# Editing a nanobody against a PqqD family peptide chaperone

The target was the HPr-rel-A system PqqD family peptide chaperone from Psychrosphaera.

Target sequence: MLKFRSNTVTRTHEGHGTYIYNIKLSETLFIPIDVETFFTALSSGVENKSELTEVIVQDLDCSEEHAMLAVDNTLNSLQQRALIES

Starting nanobody, numbered sequentially along the chain: QVQLQESGGGLVQAGGSLRLSCAASGRTDILSAMGWFRQAPGKEREFVAAVMLLGDKTYYADSVKGRFTISRDNAKNTVFLQMNSLKPEDTAVYYCAGSDALLIGISESEYDYWGKGTQVTVSS

Computed backbone of the complex, before any changes:
Amino acid sequence: MLKFRSNTVTRTHEGHGTYIYNIKLSETLFIPIDVETFFTALSSGVENKSELTEVIVQDLDCSEEHAMLAVDNTLNSLQQRALIES
Amino acid sequence: QVQLQESGGGLVQAGGSLRLSCAASGRTDILSAMGWFRQAPGKEREFVAAVMLLGDKTYYADSVKGRFTISRDNAKNTVFLQMNSLKPEDTAVYYCAGSDALLIGISESEYDYWGKGTQVTVSS
Repeated sequence: MLKFRSNTVTRTHEGHGTYIYNIKLSETLFIPIDVETFFTALSSGVENKSELTEVIVQDLDCSEEHAMLAVDNTLNSLQQRALIES
Repeated sequence: QVQLQESGGGLVQAGGSLRLSCAASGRTDILSAMGWFRQAPGKEREFVAAVMLLGDKTYYADSVKGRFTISRDNAKNTVFLQMNSLKPEDTAVYYCAGSDALLIGISESEYDYWGKGTQVTVSS
């Protein structure tokens, strides 16, 4: 299951997006509103990357190939920052 | 690999305008976001503006909202920063940055690709 770790804190600013940070590591990230469904899915947890890819293709109206790469790179970045479990 | 090259910097009087360009080359098909950071002498590099290349959303630092506009060409290989109503405190080296992830934020750690920078000097 892919999801945010319990020590990850999120704050949403209406009309701007969501800030995500790990209290322990003092890392801060910003999630644009355009990918809000991606963020919500990670908060609830997903079984595999393909669920996230479908969300991105739908929300951003992009090719599946580009969405798969963007999802892979995003998950790798979040893992390097210790923001997600997997 | 992605390479980023800035251009358009220079000397301008306060109240004036400049337009910066950032050309991406190499594997530009992997880019999901591009943006601009700046670094004044003796200061930390700070976020200026960013645009999602997937979804076309833009974001600005509070200090530049209403004065700066980030845009891109339809080919997604070039990003522009239109800087209006320039102030002496806008003087800095401006860096183009790129990400292959869906994250856009104020932290430079969210960007993996960087240009060498272009100098902008605003005289009073």

All structures and binding outcomes described here were computed rather than measured.

## L31->Y, Y59->K and L102->K

The starting nanobody served as the first template, the best design so far. Against it, L31->Y, Y59->K and L102->K were predicted to destabilize the complex severely. In the template, L102 of CDR3 lay among target V35, F38, I56 and A70, while Y59 of CDR2 rested against target F30 and P32. Lysine would bring charge to both nonpolar surfaces, a plausible cost, but the mutant had no reliable pose in which to check this.

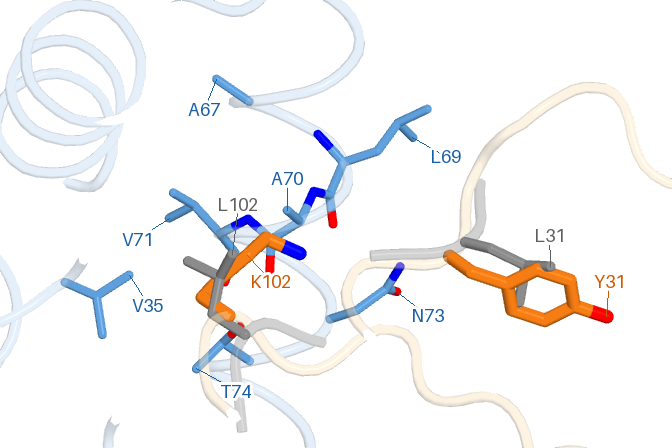
L102->K and L31->Y overlaid on the template's pose near target V35, A70 and T74, with old side chains gray, new ones orange and target residues blue. Dashes in these pictures mark polar contacts in a single prediction; a bond that most other predictions lack is treated as absent in the text.

## M52->F, L54->S, K57->E and D100->L

The combination of M52->F, L54->S, K57->E and D100->L was expected to enhance affinity, and this mutant became the template. Where methionine had met only target P32, the broader F52 ring also reached D34 and V35. Binder E57 hydrogen-bonded to the backbone of target I33 and D34, despite the nearby negative charge of D34. Binder L100 stayed against target N73, and S54 gave up most of leucine's contacts. Elsewhere, binder R27 gained a salt bridge to target E65. The gains apparently outweighed the losses, though no single edit could be credited.

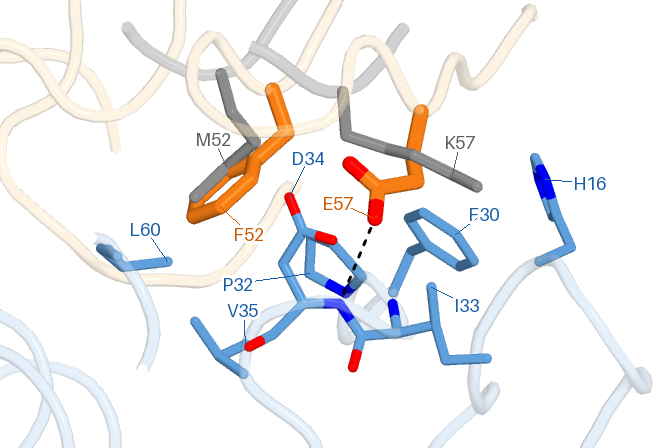
K57->E and M52->F beside target P32, I33, D34 and V35.

## I30->T, L31->F, L100->Y and L102->N

With I30->T, L31->F, L100->Y and L102->N, predicted affinity fell sharply. The mutant could not be placed on the target with confidence. Binder I30 had touched target L69, and L102 had occupied the hydrophobic site around target F38. A polar asparagine there would probably shed water without finding enough hydrogen-bond partners in return.

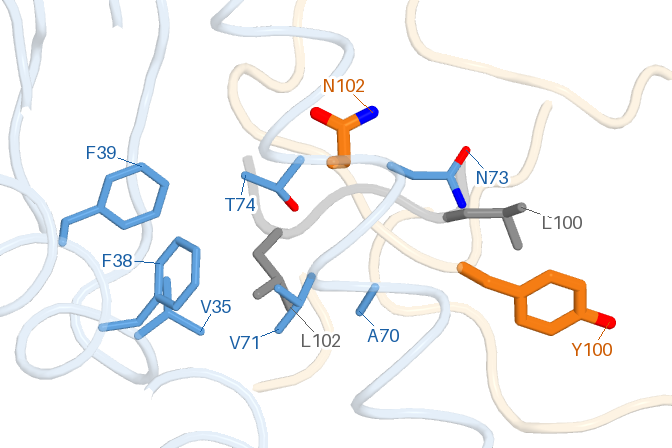
L102->N and L100->Y overlaid on the template's pose near target F38, N73 and T74.

## D29->R, L100->R and L102->M

The edits D29->R, L100->R and L102->M were predicted to destabilize the complex greatly. No dependable pose emerged. Methionine is hydrophobic, so polarity at binder position 102 could not explain this result. That site may prefer leucine's branched shape, or the arginines may have been poorly accommodated near target H66 and N73.

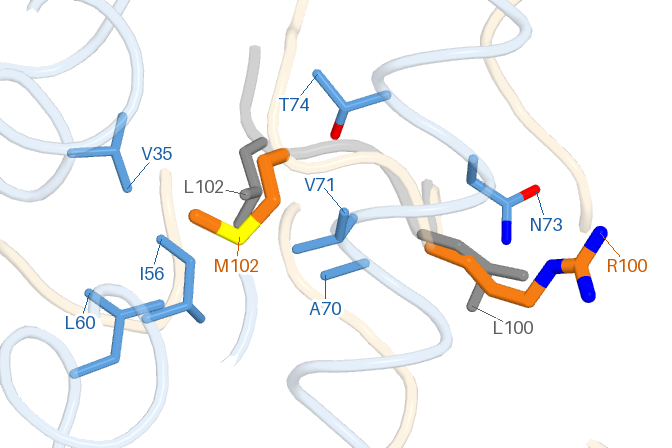
L102->M and L100->R overlaid on the template's pose near target V35, I56 and N73.

## R27->N, F52->Y, Y59->R and L103->H

Together, R27->N, F52->Y, Y59->R and L103->H were expected to reduce affinity. The pose shifted. Binder L103 had contacted target L29, I31, F39 and L78, whereas histidine kept only L29 and added a hydrogen bond to S77. Binder Y52 lost target D34 and V35, N27 could not maintain the salt bridge, and R59 approached the similarly charged target R81. Poorer nonpolar packing and repulsion may both have contributed.

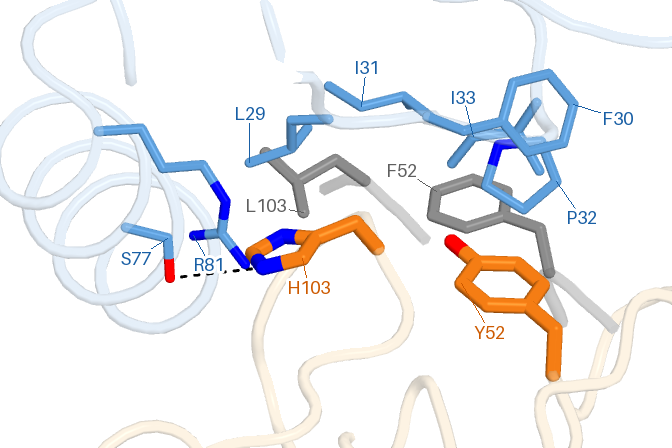
L103->H and F52->Y with target L29, P32, I33 and S77.

## R27->K, I30->V, L31->M and G55->S

Introducing R27->K, I30->V, L31->M and G55->S left predicted affinity about the same, so the template was retained. Binder K27 preserved the salt bridge to target E65, V30 still met target L69, and M31 remained marginal. Binder S55 lay against target D34 in place of glycine's backbone hydrogen bond. These modest edits largely conserved the existing chemistry.

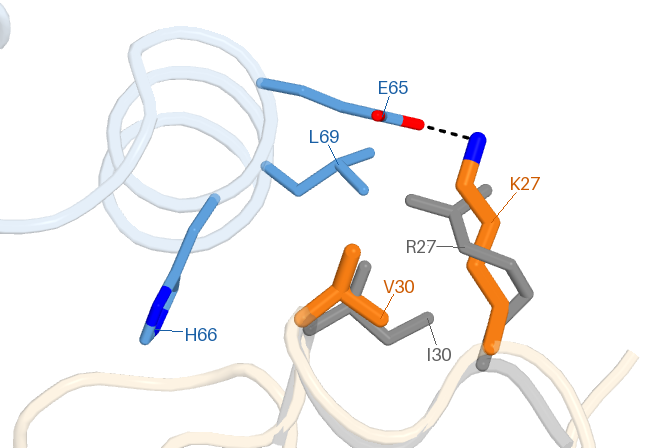
I30->V and R27->K beside target E65, H66 and L69.

## R27->K, Y59->H, L100->F and S109->M

The mutant carrying R27->K, Y59->H, L100->F and S109->M was expected to have much lower affinity. Its pose was too uncertain to interpret. Binder K27 had just been tolerated and S109 had only grazed the target, so the likelier causes were the replacement of tyrosine against target Y19 and F30, or of leucine against target N73.

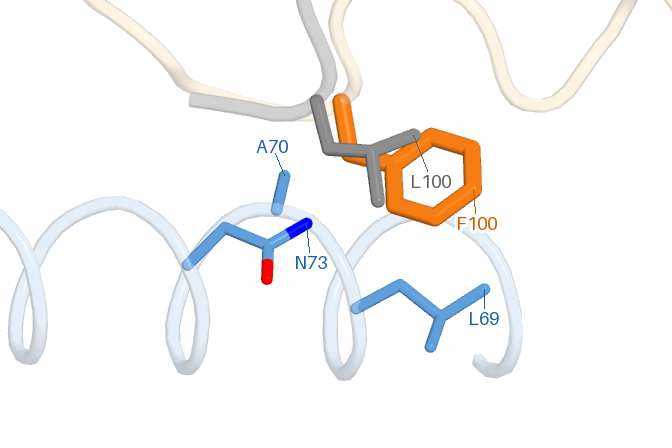
L100->F with target L69, A70 and N73.

## D29->E, E57->A, G105->S and S109->E

The edits D29->E, E57->A, G105->S and S109->E were predicted neither to stabilize nor to destabilize the complex appreciably, and were not kept. Binder A57 retained contact with target P32 but lost glutamate's hydrogen bonds to the target backbone. It also removed a negative charge beside target D34, and these effects may have cancelled.

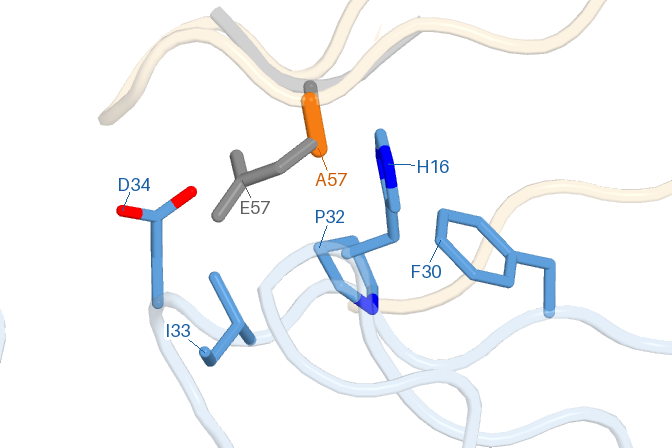
E57->A near target F30, P32, I33 and D34.

## S54->H, E57->A and L103->F

After S54->H, E57->A and L103->F, expected affinity was essentially unchanged, and the template stood. Binder F103 kept target L29, F39 and L78 and extended to T74 and S77, suggesting room for a larger hydrophobic group. Binder H54 reached target L60. The added packing may have offset the loss of the binder's E57 hydrogen bonds and R27 salt bridge.

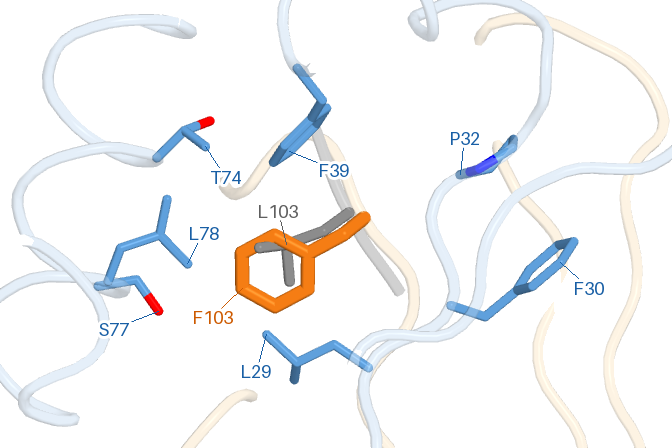
L103->F among target L29, F39, T74, S77 and L78.

## R27->H, D29->F, F52->L and Y59->F

Combining R27->H, D29->F, F52->L and Y59->F was predicted to destabilize the complex strongly. The smaller binder L52 kept target P32 but lost D34 and V35, and neighboring CDR2 hydrogen bonds to target D34 disappeared. Binder H27 made no lasting contact. Because F29 and F59 preserved their predecessors' interactions, and the preceding mutant had tolerated losing the salt bridge, a loosened CDR2 seemed the likeliest explanation.

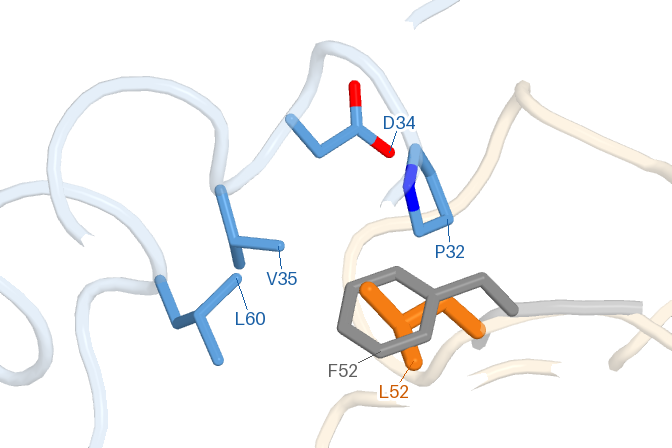
F52->L beside target P32, D34 and V35.

## S54->A, G55->S, T58->G and L103->I

The set S54->A, G55->S, T58->G and L103->I had little effect on predicted stability and was not carried forward. Binder I103 retained only target L29, and G58 lost the backbone hydrogen bond to target H16, while S55 hydrogen-bonded to target D34. The contacts did not explain why the losses cost so little.

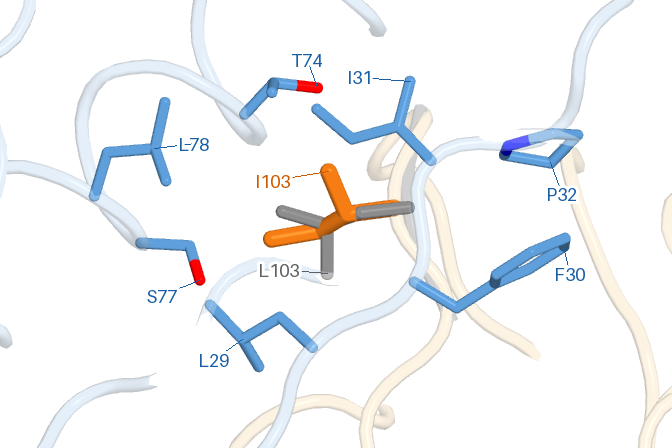
L103->I with target L29, I31 and L78.

## S32->N, S107->R and E110->D

The edits S32->N, S107->R and E110->D were predicted to stabilize the complex, making this mutant the new template. Both serines had scarcely reached the target. Binder N32 now hydrogen-bonded to target H66, and R107 formed a salt bridge with target E27 while lying against R81. Binder D110 preserved glutamate's bonds to target S77 and R81. Each new charge also had a like-charged neighbor, but the binder's arginine and aspartate plausibly complemented the target's E27 and R81 as a pair.

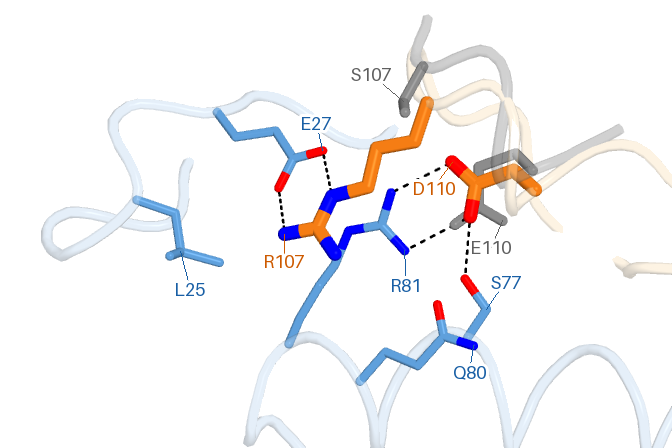
E110->D and S107->R near target E27, S77 and R81.

## G55->N, G105->S and I106->T

Relative to the new template, G55->N, G105->S and I106->T were expected to reduce affinity. Binder N55 and S105 made hydrogen bonds to target D34 and R81, respectively. However, T106 lost isoleucine's contact with target E27, and binder Y59 no longer lay against target F30. Hydrogen bonds must compete with water and may not have repaid the lost packing.

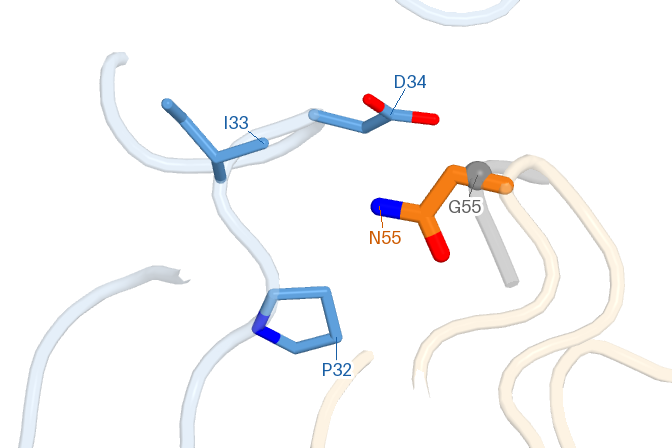
G55->N beside target P32, I33 and D34.

## S54->G, Y59->H and G105->P

With S54->G, Y59->H and G105->P, the complex was predicted to be less stable. In this template binder S54 had hydrogen-bonded to target D34, a bond that glycine lost. Binder Y59 had spanned target Y19, T28 and F30, whereas histidine reached only F30. Proline made no steady contact and may also have constrained CDR3.

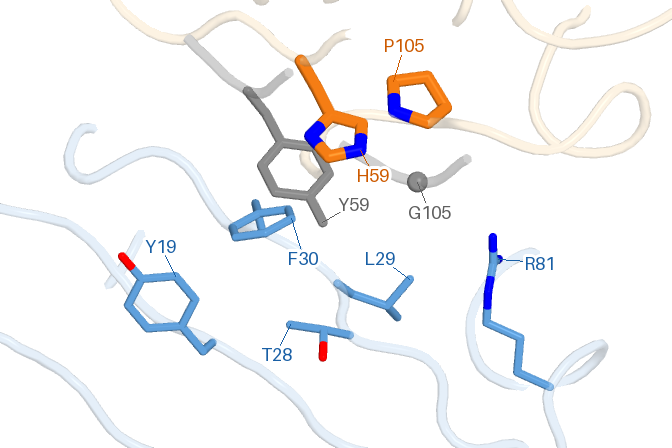
Y59->H and G105->P with target Y19, T28, L29 and F30.

## L100->S, I104->F and R107->S

The edits L100->S, I104->F and R107->S were expected to reduce affinity greatly. Binder S100 only skimmed the target helix around N73, and S107 lost the salt bridge to target E27. Binder F104 kept the main-chain hydrogen bond to target F30 and added contact with P32, so the two shortened side chains were the more probable causes.

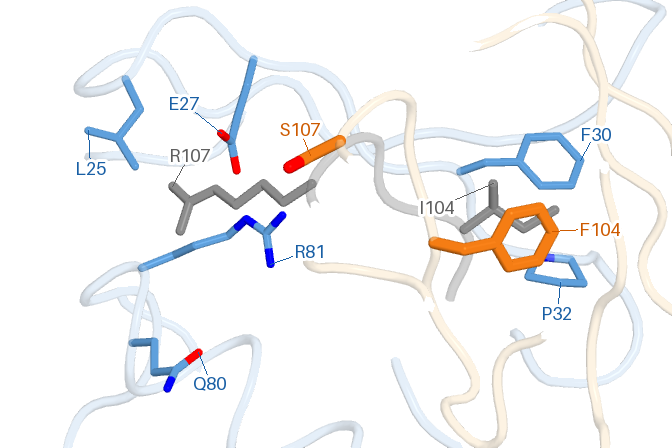
I104->F and R107->S near target E27, F30, P32 and R81.

## N32->H, E57->W and L103->M

Making N32->H, E57->W and L103->M was predicted to destabilize the complex. Binder H32 kept the hydrogen bond to target H66, and W57 added contacts with target G15 and I33, but binder Y59 lost target F30. Meanwhile, binder M103 exchanged target F39 and L78 for L29 and S77. Isoleucine had given up F39 and L78 without evident penalty, so disturbance of CDR2 by the bulky tryptophan was at least as plausible a cause.

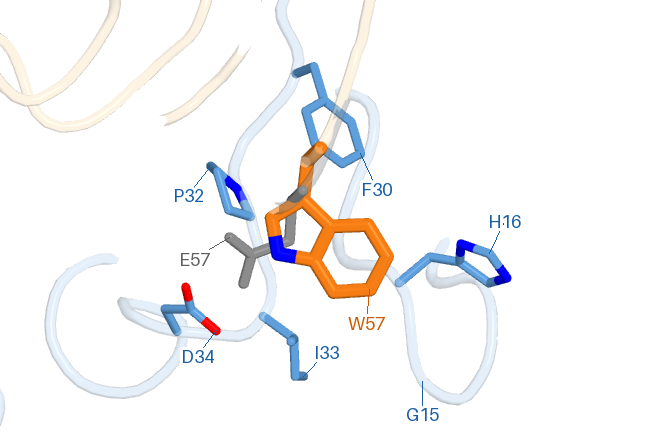
E57->W among target G15, H16, F30, P32 and I33.

## G55->I, A101->G and I106->V

For G55->I, A101->G and I106->V, the expected result was reduced affinity. Binder I55 replaced a backbone hydrogen bond to target D34 with packing against P32 and D34, putting a nonpolar group beside a charge. Binder G101 traded packing for a backbone hydrogen bond at target N73, and V106 hardly reached target E27. Any of these could have contributed.

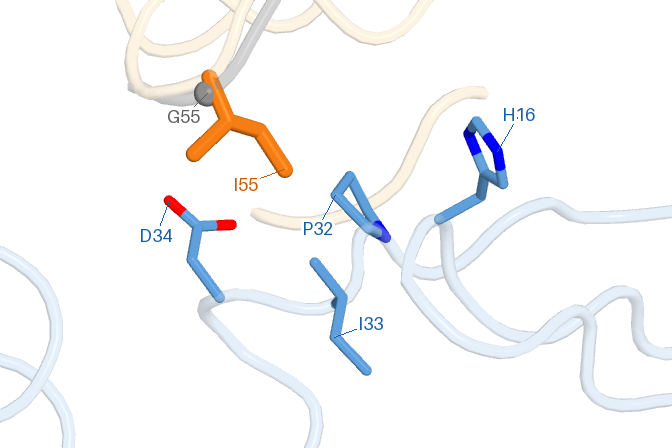
G55->I near target H16, P32 and D34.

## The final design and what the target favored

The best design combined M52->F, L54->S, K57->E and D100->L with S32->N, S107->R and E110->D. Its modelled interface was confident, and its complex was predicted to be far more stable than that of the starting nanobody.

Final sequence: QVQLQESGGGLVQAGGSLRLSCAASGRTDILNAMGWFRQAPGKEREFVAAVFLSGDETYYADSVKGRFTISRDNAKNTVFLQMNSLKPEDTAVYYCAGSLALLIGIRESDYDYWGKGTQVTVSS

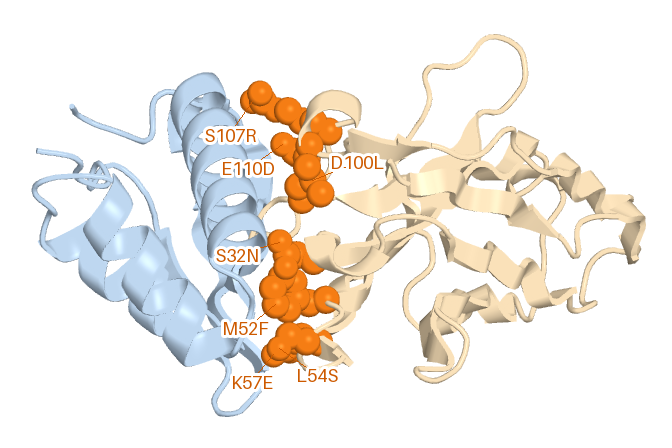
The final complex, with the target pale blue, the binder pale orange and side chains that differ from the start as orange spheres.

The predictions favored a hydrophobic center in CDR3: L102 among target V35, F38, I56, A70 and T74, L100 against target N73, and I104 pairing its backbone with target F30. Binder position 103 accepted leucine, isoleucine or phenylalanine. In CDR2, they favored the aromatic F52 over target P32 and V35, Y59 across target Y19, T28 and F30, and a small residue at 55. Around these lay binder I106 and R107 at target E27, an acidic residue at 110 facing target R81, and N32 bonding to target H66.

The predictions argued against polar or charged replacements for binder L100 and L102, aromatic rings at 100, bulk at 55 and shorter side chains at 106 or 107. Every mutant that replaced F52, Y59, L100 or L102 had lower predicted affinity, even when the edit was conservative. Because edits always came in groups, these preferences remained inferences about the individual positions.